Variants of a minibinder against the Thermoplasma DUF5611 domain-containing protein

Target, the DUF5611 domain-containing protein from Thermoplasma: MREYPVKKGFPTDYDSIKRKISELGFDVKSEGDLIIASIPGISRIEIKPDKRKILVNTGDYDSDADKLAVVRTYNDFIEKLTGYSAKERKKMMTKD

Starting binder: MSLEESLIKLMRSLDPNSPDFIMRLLYAAAEEALRKYRRKKASGELTPEVEAQLRRNFLEVIDGFSESFEEMGKAEPVARWVRIIAGQ

Computed backbone of the complex, before any changes:
Amino acid sequence: MREYPVKKGFPTDYDSIKRKISELGFDVKSEGDLIIASIPGISRIEIKPDKRKILVNTGDYDSDADKLAVVRTYNDFIEKLTGYSAKERKKMMTKD
Amino acid sequence: MSLEESLIKLMRSLDPNSPDFIMRLLYAAAEEALRKYRRKKASGELTPEVEAQLRRNFLEVIDGFSESFEEMGKAEPVARWVRIIAGQ
């Protein structure tokens, strides 16, 4: 699973993250300790809260989907959940 | 270097069977961009402006992926991929 830091002020508990995904307009369900979300182009995204991070694993992408659109949707989804854009996360990795 | 050559070079540096979803998705995106390029070329619709737009579009894809690869300690390959697609 990939780790994404969660910005201060954004939720990191299971129920709040699940509610956030629903509020964003995406299908979401529980499978044990995993939150399972579906977004355009990716039918299964596995999400697990871990302190101030979320752990994310993705299933198959839709082979017929526009891959650029899938990337943009995925990055926006992670940004909405964590409060950090891909650009901000990149800066955090390359500085300090 | 043409965008066609750039995309082929990039795909050679990627693994379409990687256990990493982000790597597989980037490879698929490059393959799709190459198919689009070749269709435009074959139809006579590949102008310098169309090629430049296709190149800019794919640089956006790499930029969107870059954070994921840098988190895995792959910052150097990302910089190289950007240079390849920029035609450098």

All structures and changes in binding described here were computed, and none was measured.

1. D20R+R24F+E67Q was predicted to bind worse than the starting binder, which remained the parent. The binder's loop residue Asp20 and helix 3 residue Glu67 had formed salt bridges with target Arg2 and Arg89, respectively, while Arg24 in helix 2 grazed target Tyr61. The mutant could not be placed reliably, but losing acidic partners for the arginines was a plausible cause.

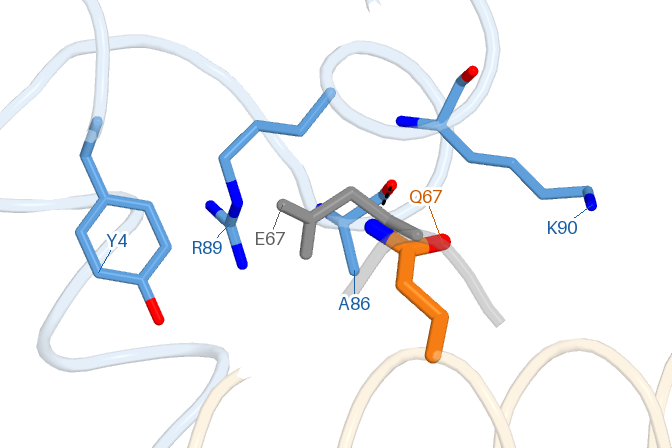
E67Q with target Tyr4, Ala86, Arg89 and Lys90, showing the old side chain in gray, the new in orange and target residues in blue. The close-ups each come from a single predicted structure, whose polar contacts are dashed; the discussion ignores those that don't recur across predictions.

2. F65Y weakened the modelled interaction. Binder Phe65, in helix 3, had rested against target Val71. A hydroxyl may have been costly to bury beside that nonpolar side chain, although the mutant's position was too uncertain to tell.

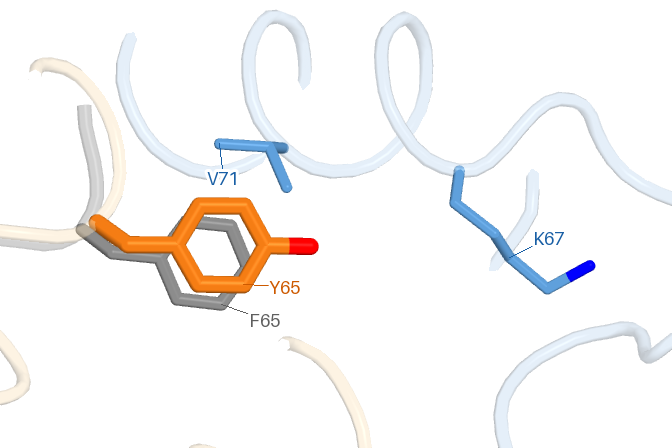
F65Y overlaid on the parent's pose, with target Lys67 and Val71.

3. K36Y+E67D was computed to be favorable and became the parent. In binder helix 3, the shorter Asp67 kept the salt bridge to target Arg89 and packing against Lys90, and added Ala86. Binder Asn57, Val61 and Phe65 gained contacts with target Leu68, Val71 and Tyr74, respectively, suggesting a closer fit of this helix. Position 36 in helix 2 made no lasting contact either way, but neither replacement was tested alone.

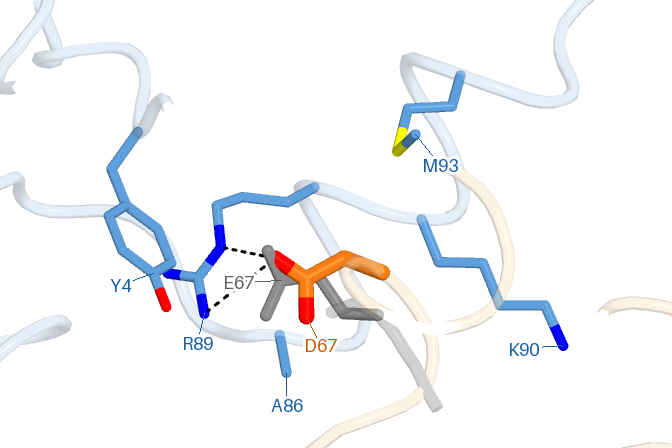
E67D with target Tyr4, Ala86, Arg89, Lys90 and Met93.

4. S68D was predicted to bind worse. Ser68 in binder helix 3 had only brushed target Arg2 and Tyr4, whereas aspartate formed a salt bridge and a hydrogen bond with them. However, binder Glu71 left target Met93 and approached the like-charged Glu3, while binder Asn57 and Glu70 lost packing. These costs apparently outweighed the gains.

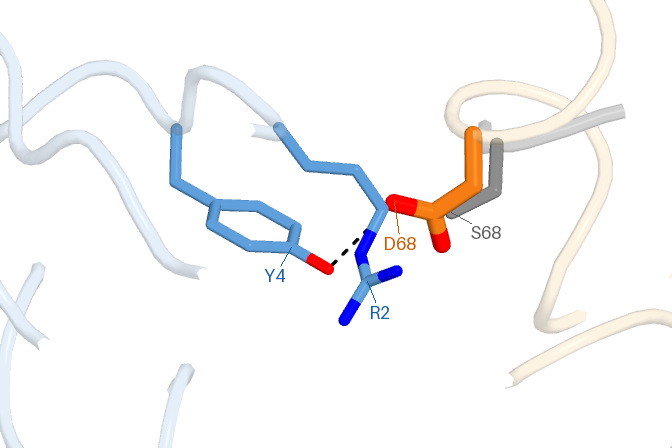
S68D with target Arg2 and Tyr4.

5. K74L made the modelled interaction much stronger and was carried forward. Neither lysine nor leucine at this site in binder helix 4 touched the target consistently, so the contacts did not explain the gain. An effect on the binder's own fold was possible.

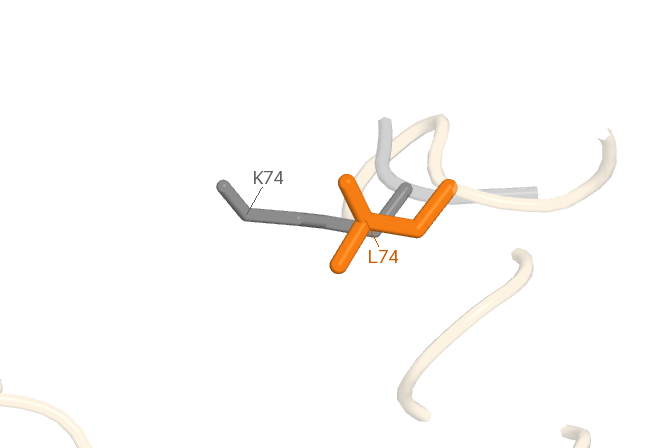
K74L, with no target residue near enough to draw.

6. E32D+K40M+L74K was computed to be unfavorable. In binder helix 2, Asp32 kept the salt bridge and backbone hydrogen bond to target Lys67, and position 40 stayed out of the interface. Undoing the favorable Leu74 was the likeliest cause.

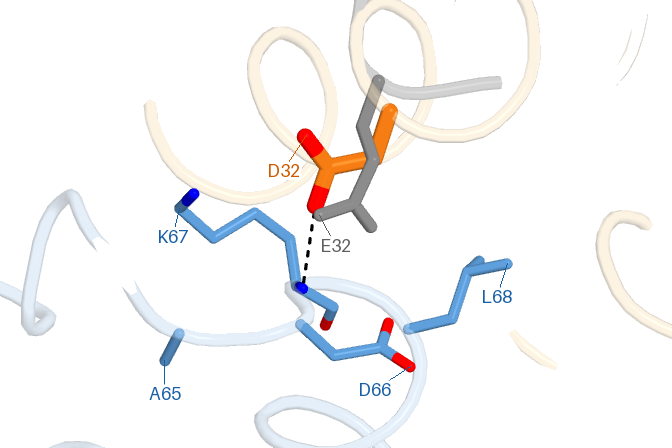
E32D with target Ala65, Asp66, Lys67 and Leu68.

7. With V61Y, predicted binding became much worse. Like valine, tyrosine at this position in binder helix 3 lay against target Leu68 and Val71, and binder Ala29 and Phe58 now reached Leu68 too. The large, hydroxyl-bearing ring may have fitted poorly between the helices despite the added contacts.

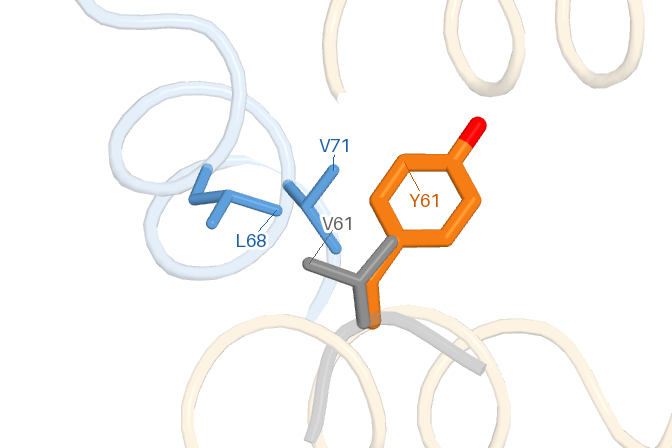
V61Y with target Leu68 and Val71.

8. E60I+F65L+E71A greatly weakened the modelled interaction. In the parent's helix 3, Glu60 had paired with target Arg72, Phe65 had covered Val71 and Tyr74, and Glu71 had touched Met93. No dependable arrangement emerged for the mutant, and the effects of lost charge and smaller side chains could not be separated.

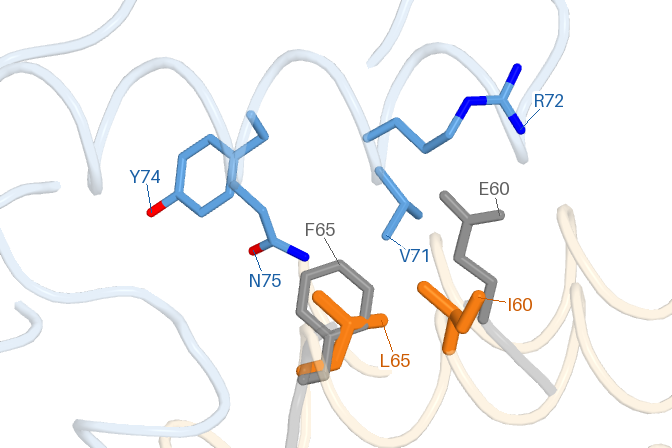
F65L and E60I with target Val71, Arg72, Tyr74 and Asn75.

9. E32D+N57Q+L59I left predicted binding essentially unchanged, and the parent was kept. Binder Asp32 again held target Lys67. In binder helix 3, Gln57 lost contact with target Leu68 while Phe58 gained it, Glu60 parted from target Arg72, and position 59 remained uninvolved. The shorter acid at 32 seemed tolerable, though opposing effects may have cancelled.

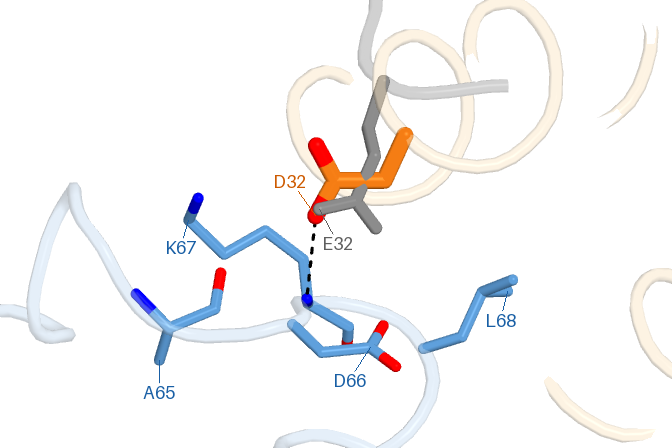
E32D beside target Ala65, Asp66, Lys67 and Leu68.

10. A28E+E32Y+N57W was predicted to bind worse. Glu28 in binder helix 2 hydrogen-bonded to target Tyr61 but lacked alanine's contact with Lys67. Binder Trp57 hydrogen-bonded to target Asp66 and lay against Lys67 and Leu68. These additions perhaps failed to offset the change at binder position 32, where tyrosine gave up the salt bridge and backbone hydrogen bond to target Lys67.

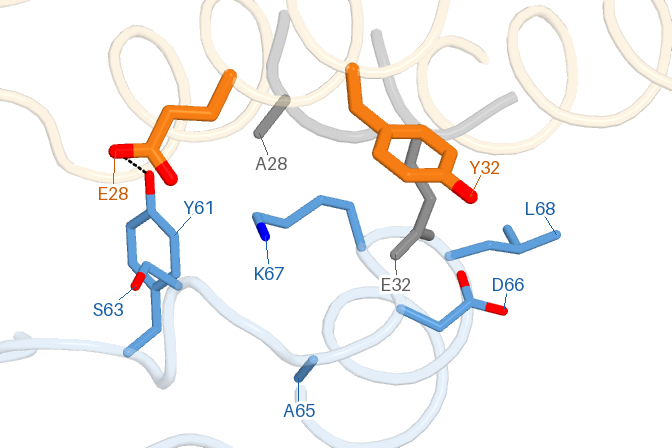
A28E and E32Y with target Tyr61, Ser63, Ala65, Asp66, Lys67 and Leu68.

11. P19K was computed to be roughly neutral and was not retained. This binder loop position had no persistent target contact as either proline or lysine, consistent with its tolerance of a very different side chain.

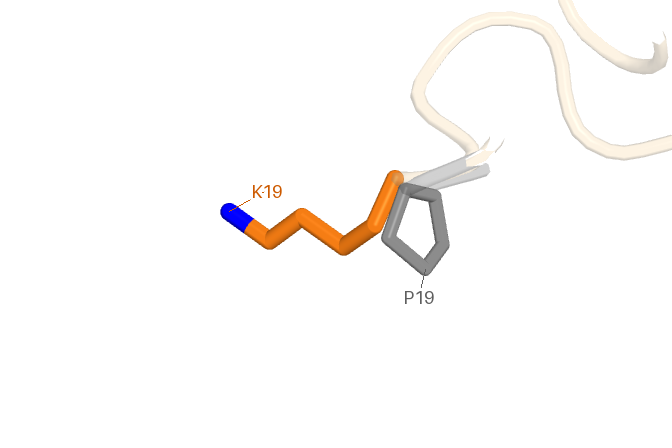
P19K, with no target residue within drawing distance.

12. E60F made the modelled interaction weaker. In binder helix 3, phenylalanine lay against target Leu68 and Arg72 but could not replace glutamate's salt bridge to Arg72. Extra nonpolar contact appeared a poor exchange for complementary charge.

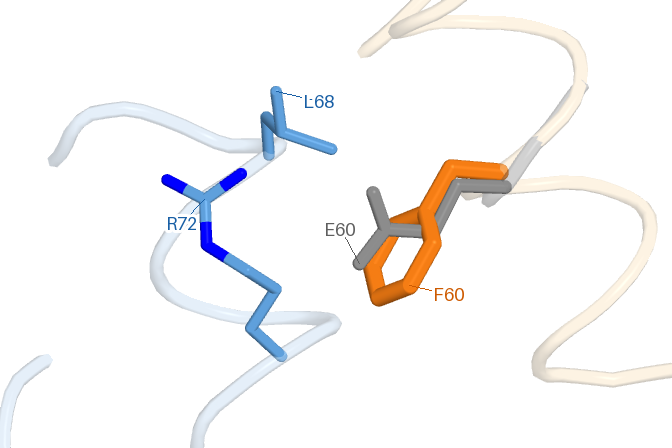
E60F with target Leu68 and Arg72.

13. R24W+L25E+D63R was computed to be highly unfavorable. The binder adopted a different pose. In its helix 2, Trp24 exchanged arginine's salt bridge with target Asp60 for packing against Tyr61, Val71 and Tyr74. Binder Leu25 had nestled among target Tyr61, Lys67, Val70 and Val71, but glutamate kept only Tyr61, suggesting that this largely nonpolar patch resisted a charge. Arg63 in binder helix 3 found no stable partner.

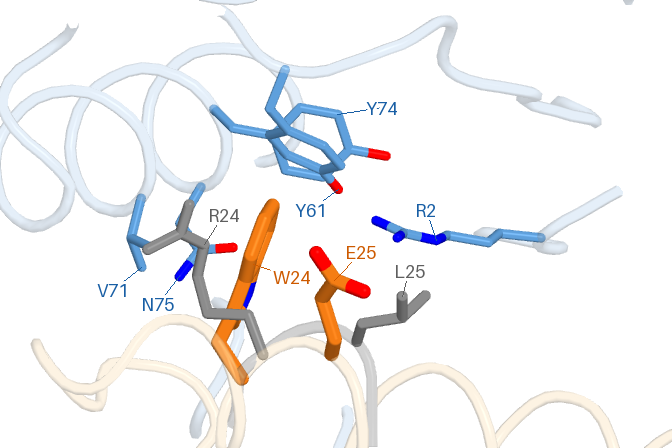
R24W and L25E, with the parent overlaid on the new pose, beside target Arg2, Tyr61, Val71, Tyr74 and Asn75.

14. F21V+E32D+F65M was predicted to bind much worse. Phe21 in binder helix 2 had spanned target Ile42, Thr58 and Tyr61, whereas valine reached only Thr58. Binder Met65 kept target Val71 but traded Tyr74 for Leu68, and binder Asp32 retained only its salt bridge. Removing the aromatic rings probably loosened the fit, although neither loss was isolated.

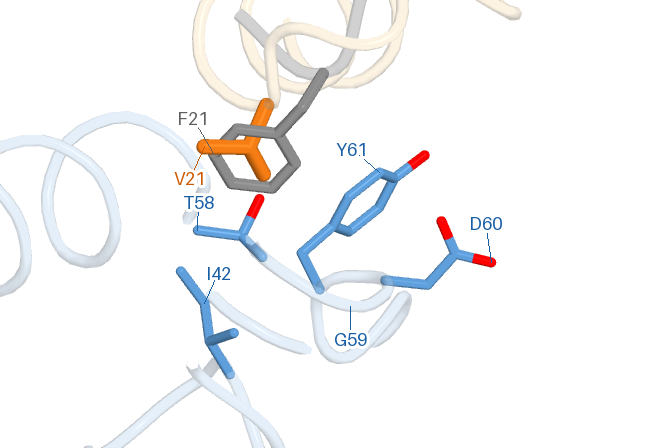
F21V with target Ile42, Thr58, Gly59, Asp60 and Tyr61.

15. With E32D+D67E, the modelled interaction weakened. Binder Glu67 still paired with target Arg89, but touched Met93 instead of Ala86. Since binder Asp32 kept its bonds to target Lys67 and had been tolerated in mutant 9, the result suggested a preference for the shorter acid at 67.

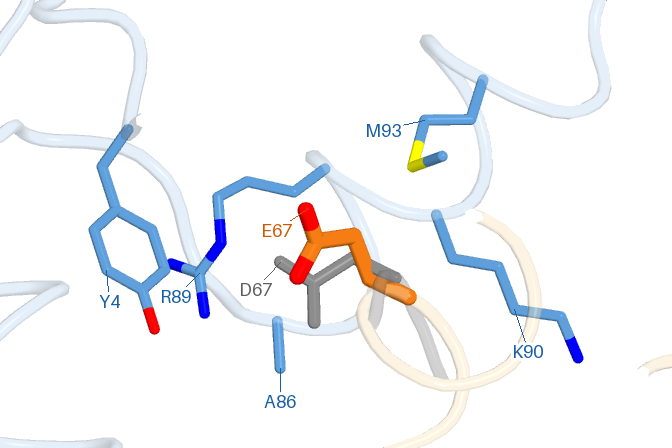
D67E with target Tyr4, Ala86, Arg89, Lys90 and Met93.

16. F21M was computed to be unfavorable. Methionine in binder helix 2 preserved contact with target Thr58 and Tyr61 but lost Ile42. A flexible nonpolar chain apparently covered this surface less well than a broad, rigid ring.

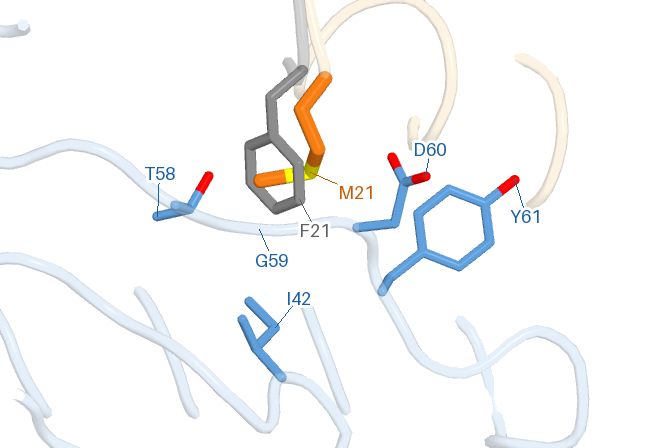
F21M with target Ile42, Thr58, Gly59, Asp60 and Tyr61.

17. L26F+E32D+Y36K was predicted to bind better and became the parent. All three sites lay in binder helix 2. The restored Lys36 formed a salt bridge with target Asp66, possibly offsetting repulsion between that residue and binder Asp32, which still held target Lys67. Binder Phe26 made no sustained target contact, and Ile22 and Val61 lost theirs. No single replacement could be credited.

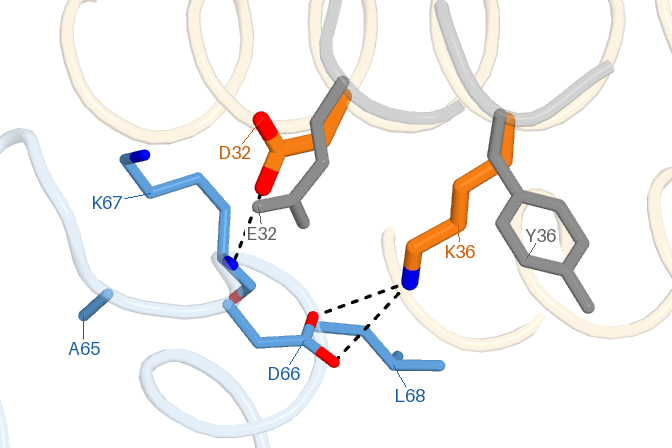
E32D and Y36K with target Ala65, Asp66, Lys67 and Leu68.

18. L25K+E71D sharply weakened the modelled interaction. Binder Leu25 had occupied the patch around target Val70 and Val71, while binder Glu71 had paired with target Arg2 and touched Met93. The mutant had no well-defined placement. As in mutant 13, a charge at 25 was a likely cause, though shortening the acid at 71 may have contributed.

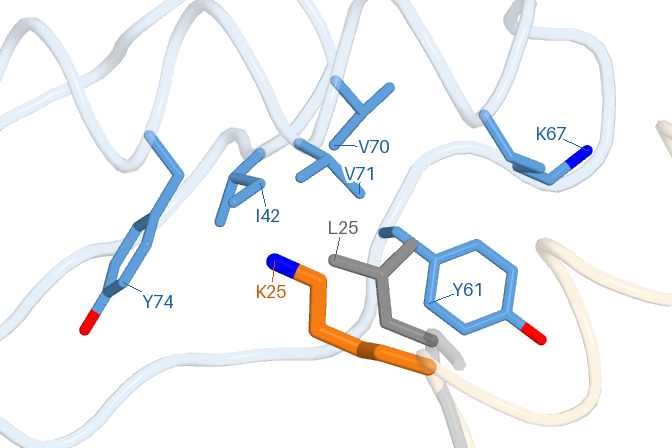
L25K overlaid on the parent's pose, with target Ile42, Tyr61, Lys67, Val70, Val71 and Tyr74.

19. F21T+R24L+M72L was predicted to bind far worse. Binder Thr21 hydrogen-bonded to target Thr58 and the Gly59 backbone but lost the ring's packing against Ile42, Asp60 and Tyr61. Binder Leu24 touched target Tyr61 in place of the salt bridge to Asp60, and position 72 in helix 3 still only skimmed target Arg2. The pose shifted, suggesting that helix 2 had lost its anchorage.

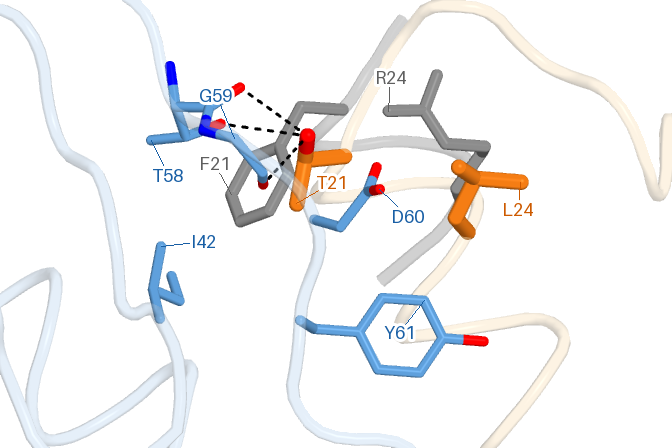
F21T and R24L with target Ile42, Thr58, Gly59, Asp60 and Tyr61.

The best design was mutant 17, which differed from the start by L26F+E32D+E67D+K74L and was predicted to bind far better, with a confidently modelled interface.

Final binder: MSLEESLIKLMRSLDPNSPDFIMRLFYAAAEDALRKYRRKKASGELTPEVEAQLRRNFLEVIDGFSDSFEEMGLAEPVARWVRIIAGQ

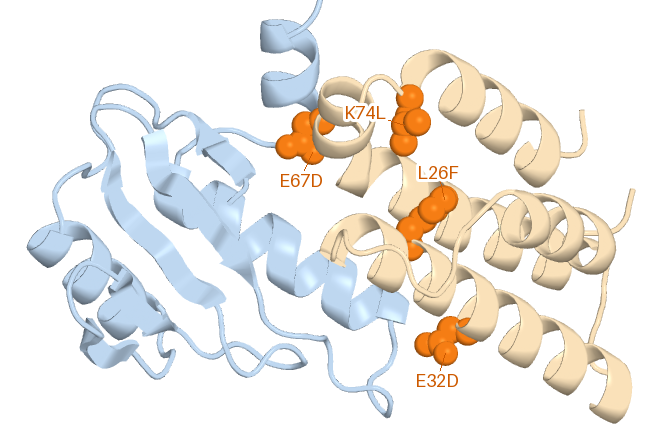
The final complex, with the target in pale blue, the binder in pale orange and side chains differing from the start as orange spheres.

The predictions favored a nonpolar center on the binder: Phe21 against target Ile42 and Thr58 through Tyr61, Leu25 against Tyr61, Val70 and Val71, and Phe65 against Val71. Around it they favored complementary charges, with binder acids at 20 and 71 for target Arg2, at 32 for Lys67, at 60 for Arg72 and at 67, preferably aspartate, for Arg89. Binder Arg24 and Lys36 matched target Asp60 and Asp66. Leucine was strongly preferred to lysine at binder position 74, despite making no steady contact.

The predictions argued against tyrosine at binder positions 61 or 65, aspartate at 68, phenylalanine at 60 and loss of the ring at 21. Combined replacements also pointed against either charge at 25. New hydrogen bonds or packing generally did not improve predicted binding when they came at the expense of the nonpolar center or its surrounding salt bridges.